User: What surface does this minibinder cover on its target, dephospho-CoA kinase from Aquificaceae?

Target: MKHNWEDYKEKVLKLRDIFKKRNEGTETEVEVVLPGEEGYSSEVGVPYVRVRYYVDDHYHERRIDLYEYHLKKDIQDLVNLIEHFVQEFEMEIDQSEYGGG

Starting binder: HFFFNLSPAERAVLPIIVELLRRQEQLAAEYQRAKRAGDPARAKAAKFDFRAVAREARMILWAYPSDDSPVLAFYRVEYERLRRRLRQ

Structure prediction before any mutation:
């Protein structure tokens, strides 16, 4: 089934603005990247969320591709989904970095 | 400065944010003590706890749409001051 993320473009741009504001003053950069933008690096051709979690002098990175079933969600539900993923990612990294093994 | 015209929700969360900052200050001080004592396990534990408190604060502050909340601005200023102590 072909997916056209451009039908959801306003929602995706709003999502990007929300996380741009949330990135301020934190160790976490949540960036929404669109097909056709400089730095877009997915072969799937859908928007993705790039999460960078900074720990000391380095960072860990993970990507979430935004498929149609994500893009169909109400904006608040999608934000909550991404925030939950980010929180789990941060806990995994903190456990690895500081949990003492 | 930060607390002019707070909404009822912001007034409810402000004491919680202040308490979380107090805990973070204690953890930053513990980190510094552990570093001076040459105790890396203790320093790591302080950092772990500091970042866990930061995640708790974020969940509380992001429960509402972000519209330049004075409580959020206050937290960001104080948080930046405290986390610098963990970089030393």
């Amino acid at each position: 089934m072909k997916h056209n993320w451009e039908d959801y473009k306003e929602k995706v741009l709003k999502l990007r603005d929300i996380f741009k504001k949330r990135n301020e003053g934190t160790e976490t950069e949540v960036e929404v990247v669109l097909p056709g933008e400089e730095g877009y690096s997915s072969e799937v051709g859908v928007p993705y969320v790039r999460v960078r979690y900074y720990v000391d002098d380095h960072y860990h990175e993970r990507r979430i591709d935004l498929y149609e079933y994500h893009l169909k969600k109400d904006i608040q539900d999608l934000v909550n989904l991404i925030e939950h993923f980010v929180q789990e990612f941060e806990m995994e990294i903190d456990q690895s970095e500081y949990g003492g093994g | 400065h930060f607390f002019f015209n707070l909404s009822p929700a912001e007034r409810a969360v402000l004491p919680i944010i202040v308490e979380l900052l107090r805990r973070q200050e204690q953890l930053a001080a513990e980190y510094q003590r552990a570093k001076r004592a040459g105790d890396p396990a203790r320093a790591k534990a302080a950092k772990f706890d500091f970042r866990a408190v930061a995640r708790e604060a974020r969940m509380i502050l992001w429960a509402y749409p972000s519209d330049d909340s004075p409580v959020l601005a206050f937290y960001r200023v104080e948080y930046e001051r405290l986390r610098r102590r963990l970089r030393q």

Model: It covers an acid-rich helical face running from target E83 to Y98, the neighbouring Y53 and D56, and a helix end and loop from K21 to E27. The binder meets these mainly with its second and third helices. Every structure and outcome here is a computer prediction, with nothing measured.

User: After F48H in the binder, does predicted binding go down?

Model: Yes, it goes down. Binder F48, in the second helix, rests against target D94, Q95 and Y98. Histidine loses Q95, and binder Y79 no longer packs against target E27. A smaller, more polar ring probably covers this patch less well.

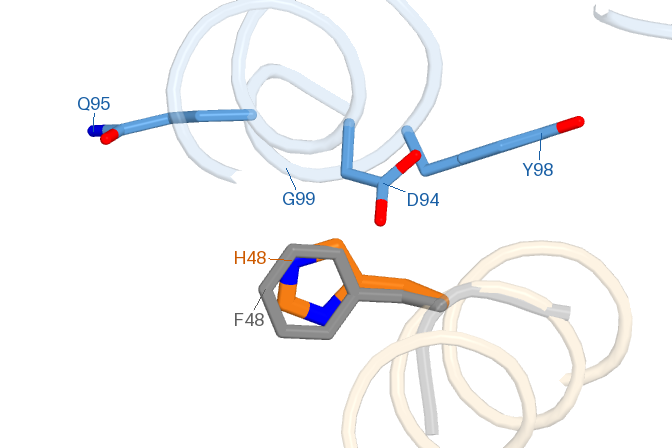
F48H near target D94, Q95 and Y98, with the old side chain gray, the new one orange and target residues blue. Dashes in these pictures mark polar contacts in a single prediction; some don't hold up in repeat predictions, and the text doesn't count them.

User: Is R51N+R58Q an improvement or a regression over the working design?

Model: A predicted regression, with no reliable placement on the target. Both arginines sit in the second helix. Binder R51 hydrogen-bonds to target Y53 and the Y54 backbone, lies against Y98 and forms a salt bridge with D94, while binder R58 pairs with target E83 and E90. Shorter, neutral amides cannot form salt bridges, though neither change can be blamed individually.

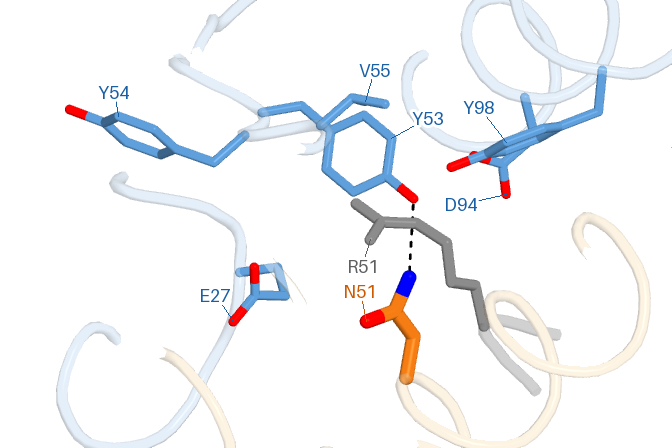
R51N near target Y53, Y54, D94 and Y98.

User: Tell me whether R58H affects binding.

Model: It seems to: predicted binding weakens sharply, and the binder's position becomes uncertain. Histidine is short and mostly uncharged, so it probably cannot replace arginine between target E83 and E90.

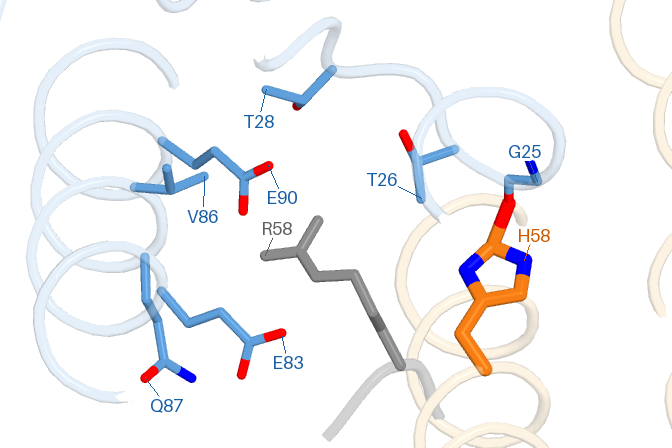
R58H near target E83, Q87 and E90.

User: With K44R+R51S, does binding drop?

Model: Yes, it is predicted to drop steeply, with no dependable bound arrangement. Binder K44, in the second helix, only grazes target E97 and Y98, and arginine preserves its charge. Serine gives up the reach and charge of binder R51, making it the likelier cause, but this step does not separate them.

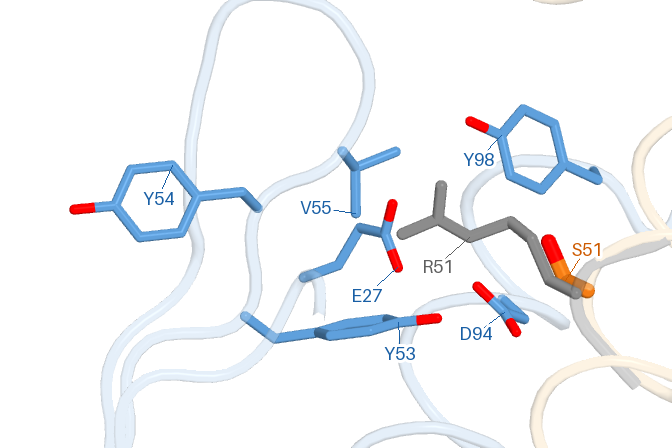
R51S laid onto the earlier design's pose, near target Y53, D94 and Y98.

User: Is F48L+R55M a gain or a loss?

Model: A large predicted loss, leaving the docking unresolved. Binder R55, also in the second helix, lies along target E90 and M91 and pairs with D94. Methionine offers length without charge, while leucine removes the binder ring beside target Y98. Either or both could be responsible.

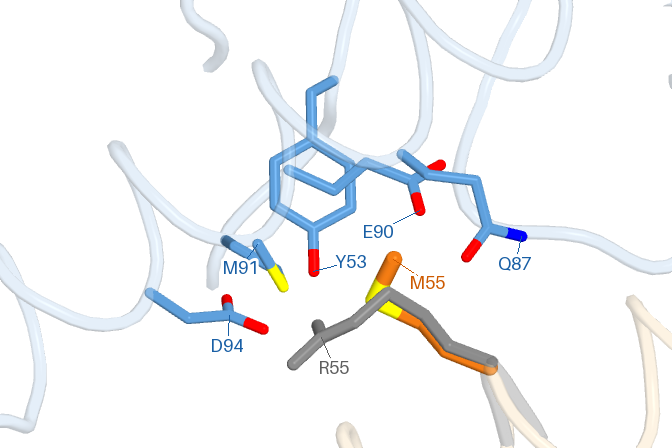
R55M laid onto the earlier design's pose, near target E90, M91 and D94.

User: Does R51Y make a difference?

Model: It appears to: computed binding is far weaker, and no convincing complex forms. Tyrosine can pack and hydrogen-bond, but cannot supply a positive charge to target D94. Bulk alone seems insufficient between target Y53 and Y98.

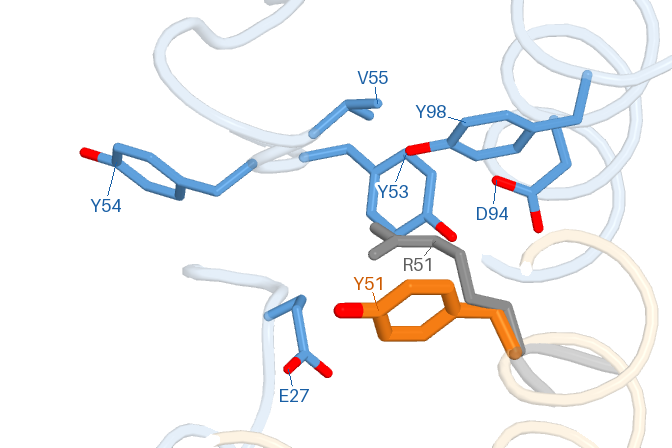
R51Y laid onto the earlier design's pose, near target Y53, D94 and Y98.

User: Does binding fall after F48N?

Model: Yes, the prediction falls a long way, with no trustworthy placement. Asparagine lacks the broad face that phenylalanine lays on target D94, Q95 and Y98. Histidine's milder loss suggests that keeping a ring helps.

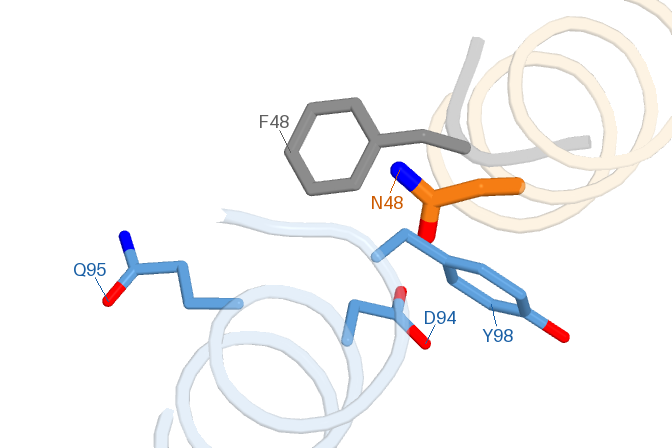
F48N near target D94, Q95 and Y98.

User: Is K47D better or worse than the working design?

Model: Much worse in predicted binding, and the binding arrangement is unclear. Binder K47, in the second helix, pairs with target D56 and leans on Y98. Aspartate shortens the side chain and probably turns that attraction into repulsion.

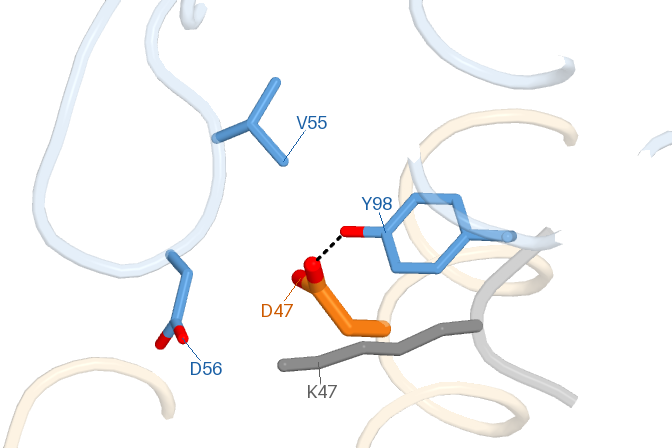
K47D near target D56 and Y98.

User: Tell me whether R55D alters binding.

Model: It seems to: expected binding weakens greatly, without a settled position on the target. An acid replaces the arginine beside target E90 and D94, where like charges probably repel, and it is likely too short to cover M91.

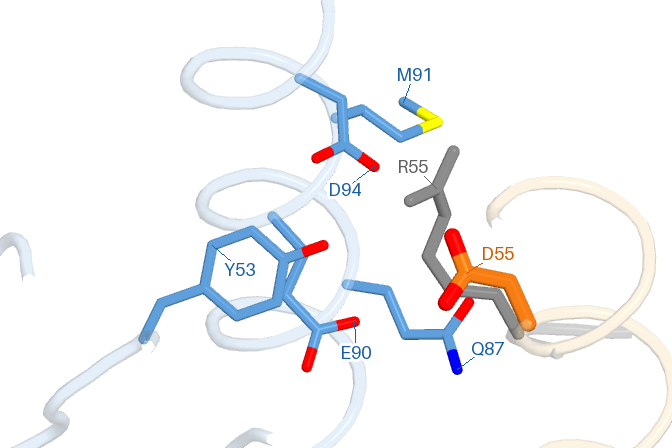
R55D laid onto the earlier design's pose, near target E90, M91 and D94.

User: After W62F, does binding go down?

Model: No, it is predicted to go up, so this becomes the working design. Binder W62, in the second helix, packs against target R22 and makes a backbone hydrogen bond with it. Phenylalanine keeps only the packing, and the salt bridges from binder R51 to target D94 and binder R58 to target E90 also disappear. The smaller ring may fit more easily, but the contacts do not explain the gain.

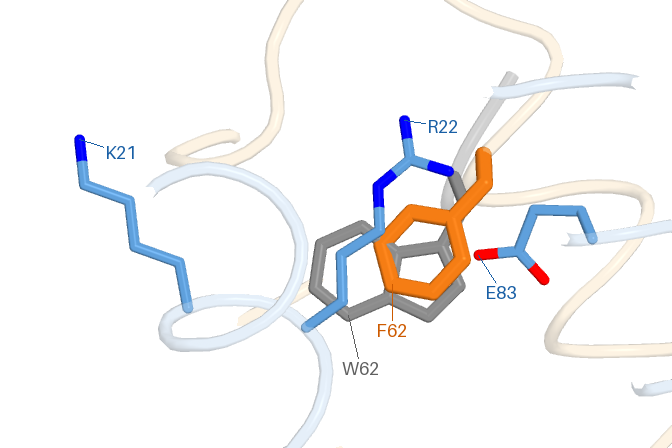
W62F near target K21, R22 and E83.

User: Is M59K+P65L an improvement or a regression?

Model: A predicted improvement, and both changes are kept. In the working design, M59 of the second helix only brushes target Q87, whereas lysine packs against it. Binder position 65, in a loop, makes no lasting target contact as proline or leucine. Binder R58 also switches from target E83 to E90. Added positive charge may suit this acidic face, but the credit cannot be divided.

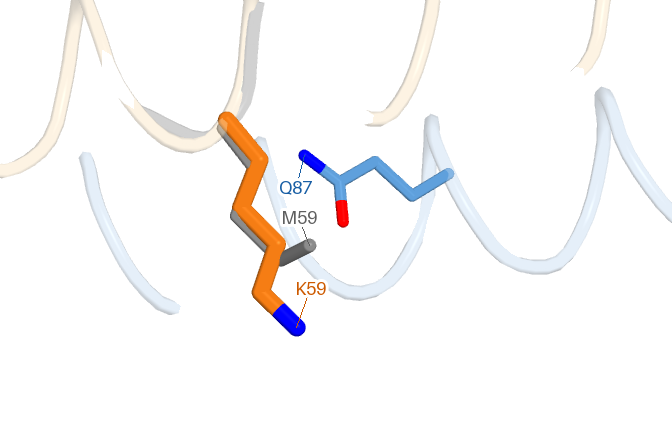
M59K near target Q87.

User: Does Y79H affect binding?

Model: It appears to: modelled binding weakens. Binder Y79, in the third helix, packs against target E27 and hydrogen-bonds to it, while the shorter histidine hardly reaches it. Binder K44 gains contact with target Y98, but binder D67 loses packing on target R22, and binder R76 loses its bond to the target E24 backbone.

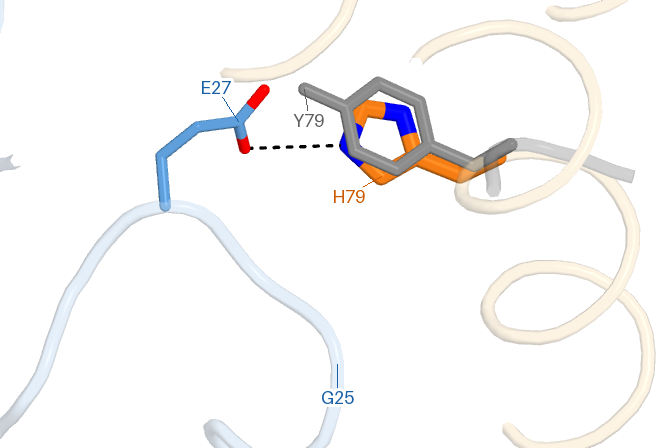
Y79H near target G25 and E27.

User: Does R83L lower binding?

Model: No, it raises predicted binding and joins the working design. Binder R83, in the third helix, forms a salt bridge with target E27. Leucine gives that up but packs against target T26 as well as E27. Binder R51 now pairs with target E27 and E90, and binder K47 trades target D56 for a hydrogen bond to Y98. Binder R58 releases target E90, and binder D67 loses packing on target R22. Leucine may fit the loop better while freeing its glutamate for another partner.

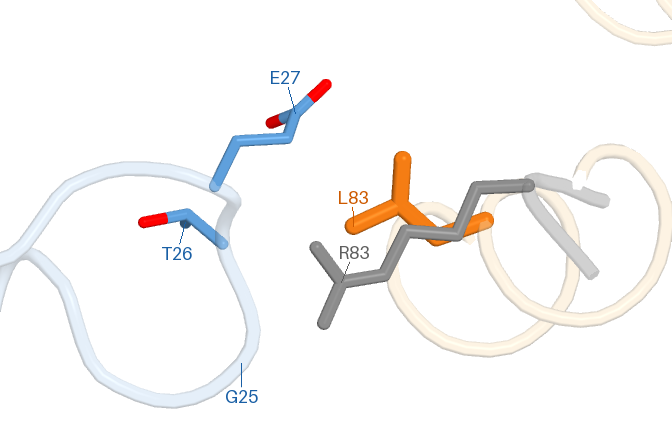
R83L near target G25, T26 and E27.

User: Is L83P a step forward or back?

Model: A long way back in predicted binding, with no credible docking. Proline lacks a backbone amide hydrogen and probably distorts the third helix, besides removing leucine's reach to target T26 and E27.

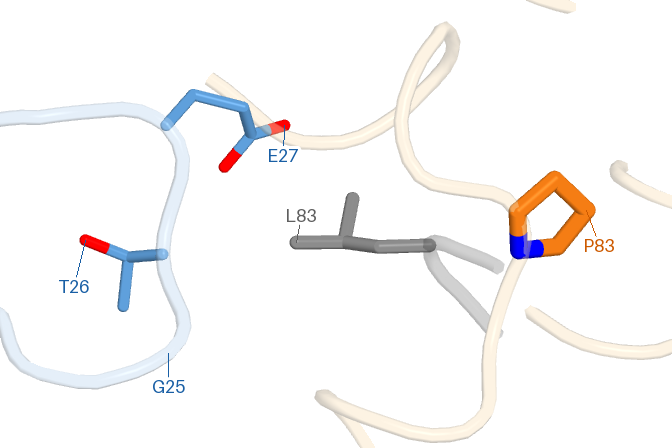
L83P laid onto the earlier design's pose, near target T26 and E27.

User: Tell me whether F62Y affects binding.

Model: It doesn't appear to: predicted binding stays about level, and the working design keeps phenylalanine. Either ring packs against target R22 and E83. Binder R58 regains target E90, but the added hydroxyl brings no evident benefit.

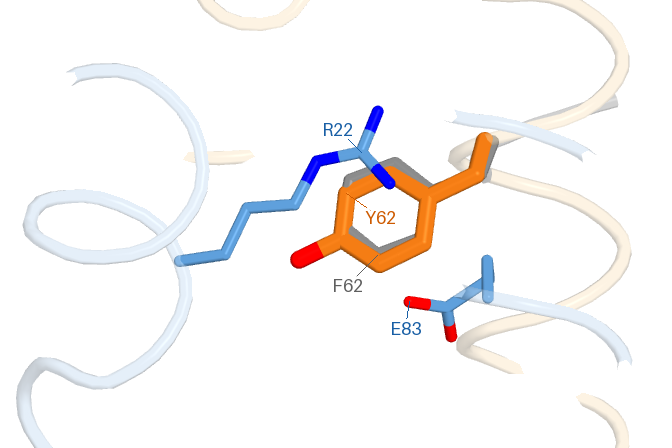
F62Y near target R22 and E83.

User: With D67S, does binding decline?

Model: Yes, it is expected to decline. Binder D67 reaches from a loop to form a salt bridge with target R22, while serine holds no steady contact. Binder E80 and L83 also lose their packing on target G25 and T26, respectively, suggesting that the charge pair steadies this edge.

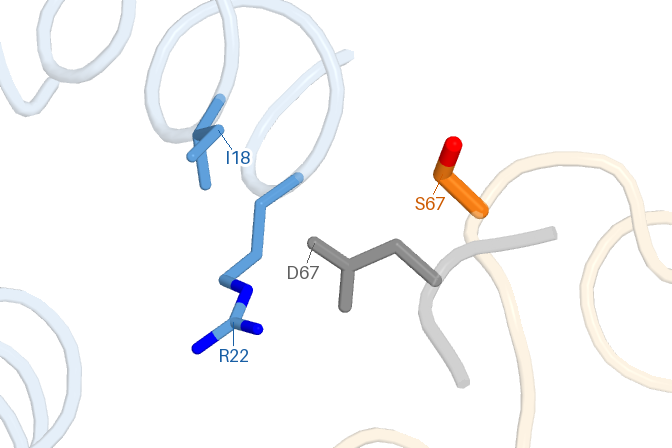
D67S near target I18 and R22.

User: Is Y79K an improvement or a regression?

Model: A predicted regression. Lysine replaces tyrosine's packing and hydrogen bond at target E27 with a salt bridge. Binder K47, D67 and R76 gain contacts, but binder F62, E80 and L83 lose their packing on target E83, G25 and T26, respectively. As with histidine, tyrosine's combination of a broad ring and a hydroxyl seems hard to replace.

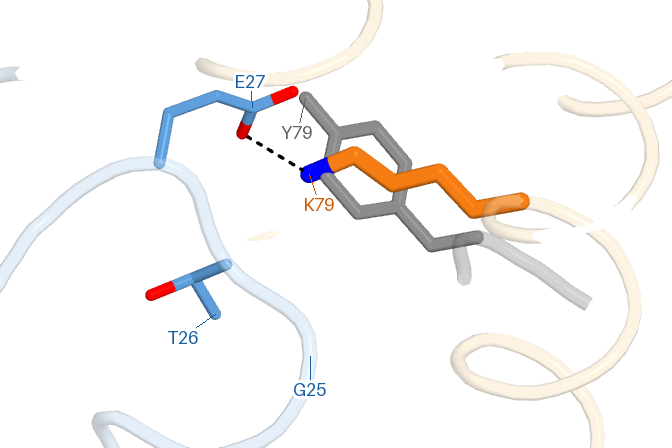
Y79K near target G25, T26 and E27.

User: Which design comes out best, and what does this target want?

Model: The best carries M59K+W62F+P65L+R83L. It has a confidently modelled interface and is predicted to bind far better than the start.

Final binder: HFFFNLSPAERAVLPIIVELLRRQEQLAAEYQRAKRAGDPARAKAAKFDFRAVAREARKILFAYLSDDSPVLAFYRVEYERLLRRLRQ

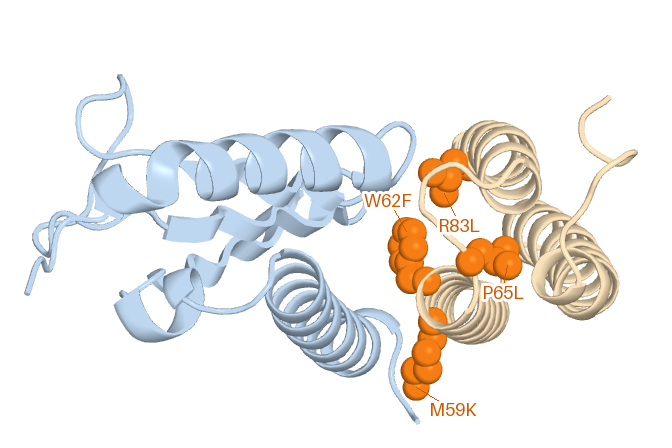
The final complex, with the target pale blue, the binder pale orange and side chains that differ from the start as orange spheres.

The predictions favor long, positive side chains along the binder's second helix: R51 for target E27, Y53, E90 and D94; R55 for target E90, M91 and D94; R58 for target N23 and E83; and K47 beside target Y98. They also favor phenylalanine at binder 48, against target D94, Q95 and Y98. Binder K59 and L65 are supported only as a pair.

Around target R22, they favor aspartate at binder 67 and phenylalanine or tyrosine at binder 62. On the target's T26 and E27, close packing seems more valuable than a salt bridge from the third helix, with tyrosine preferred at binder 79 and leucine at 83.

In the binder, the predictions argue against acids at 47 or 55, neutral replacements for the central arginines, smaller polar residues at 48, and proline at 83.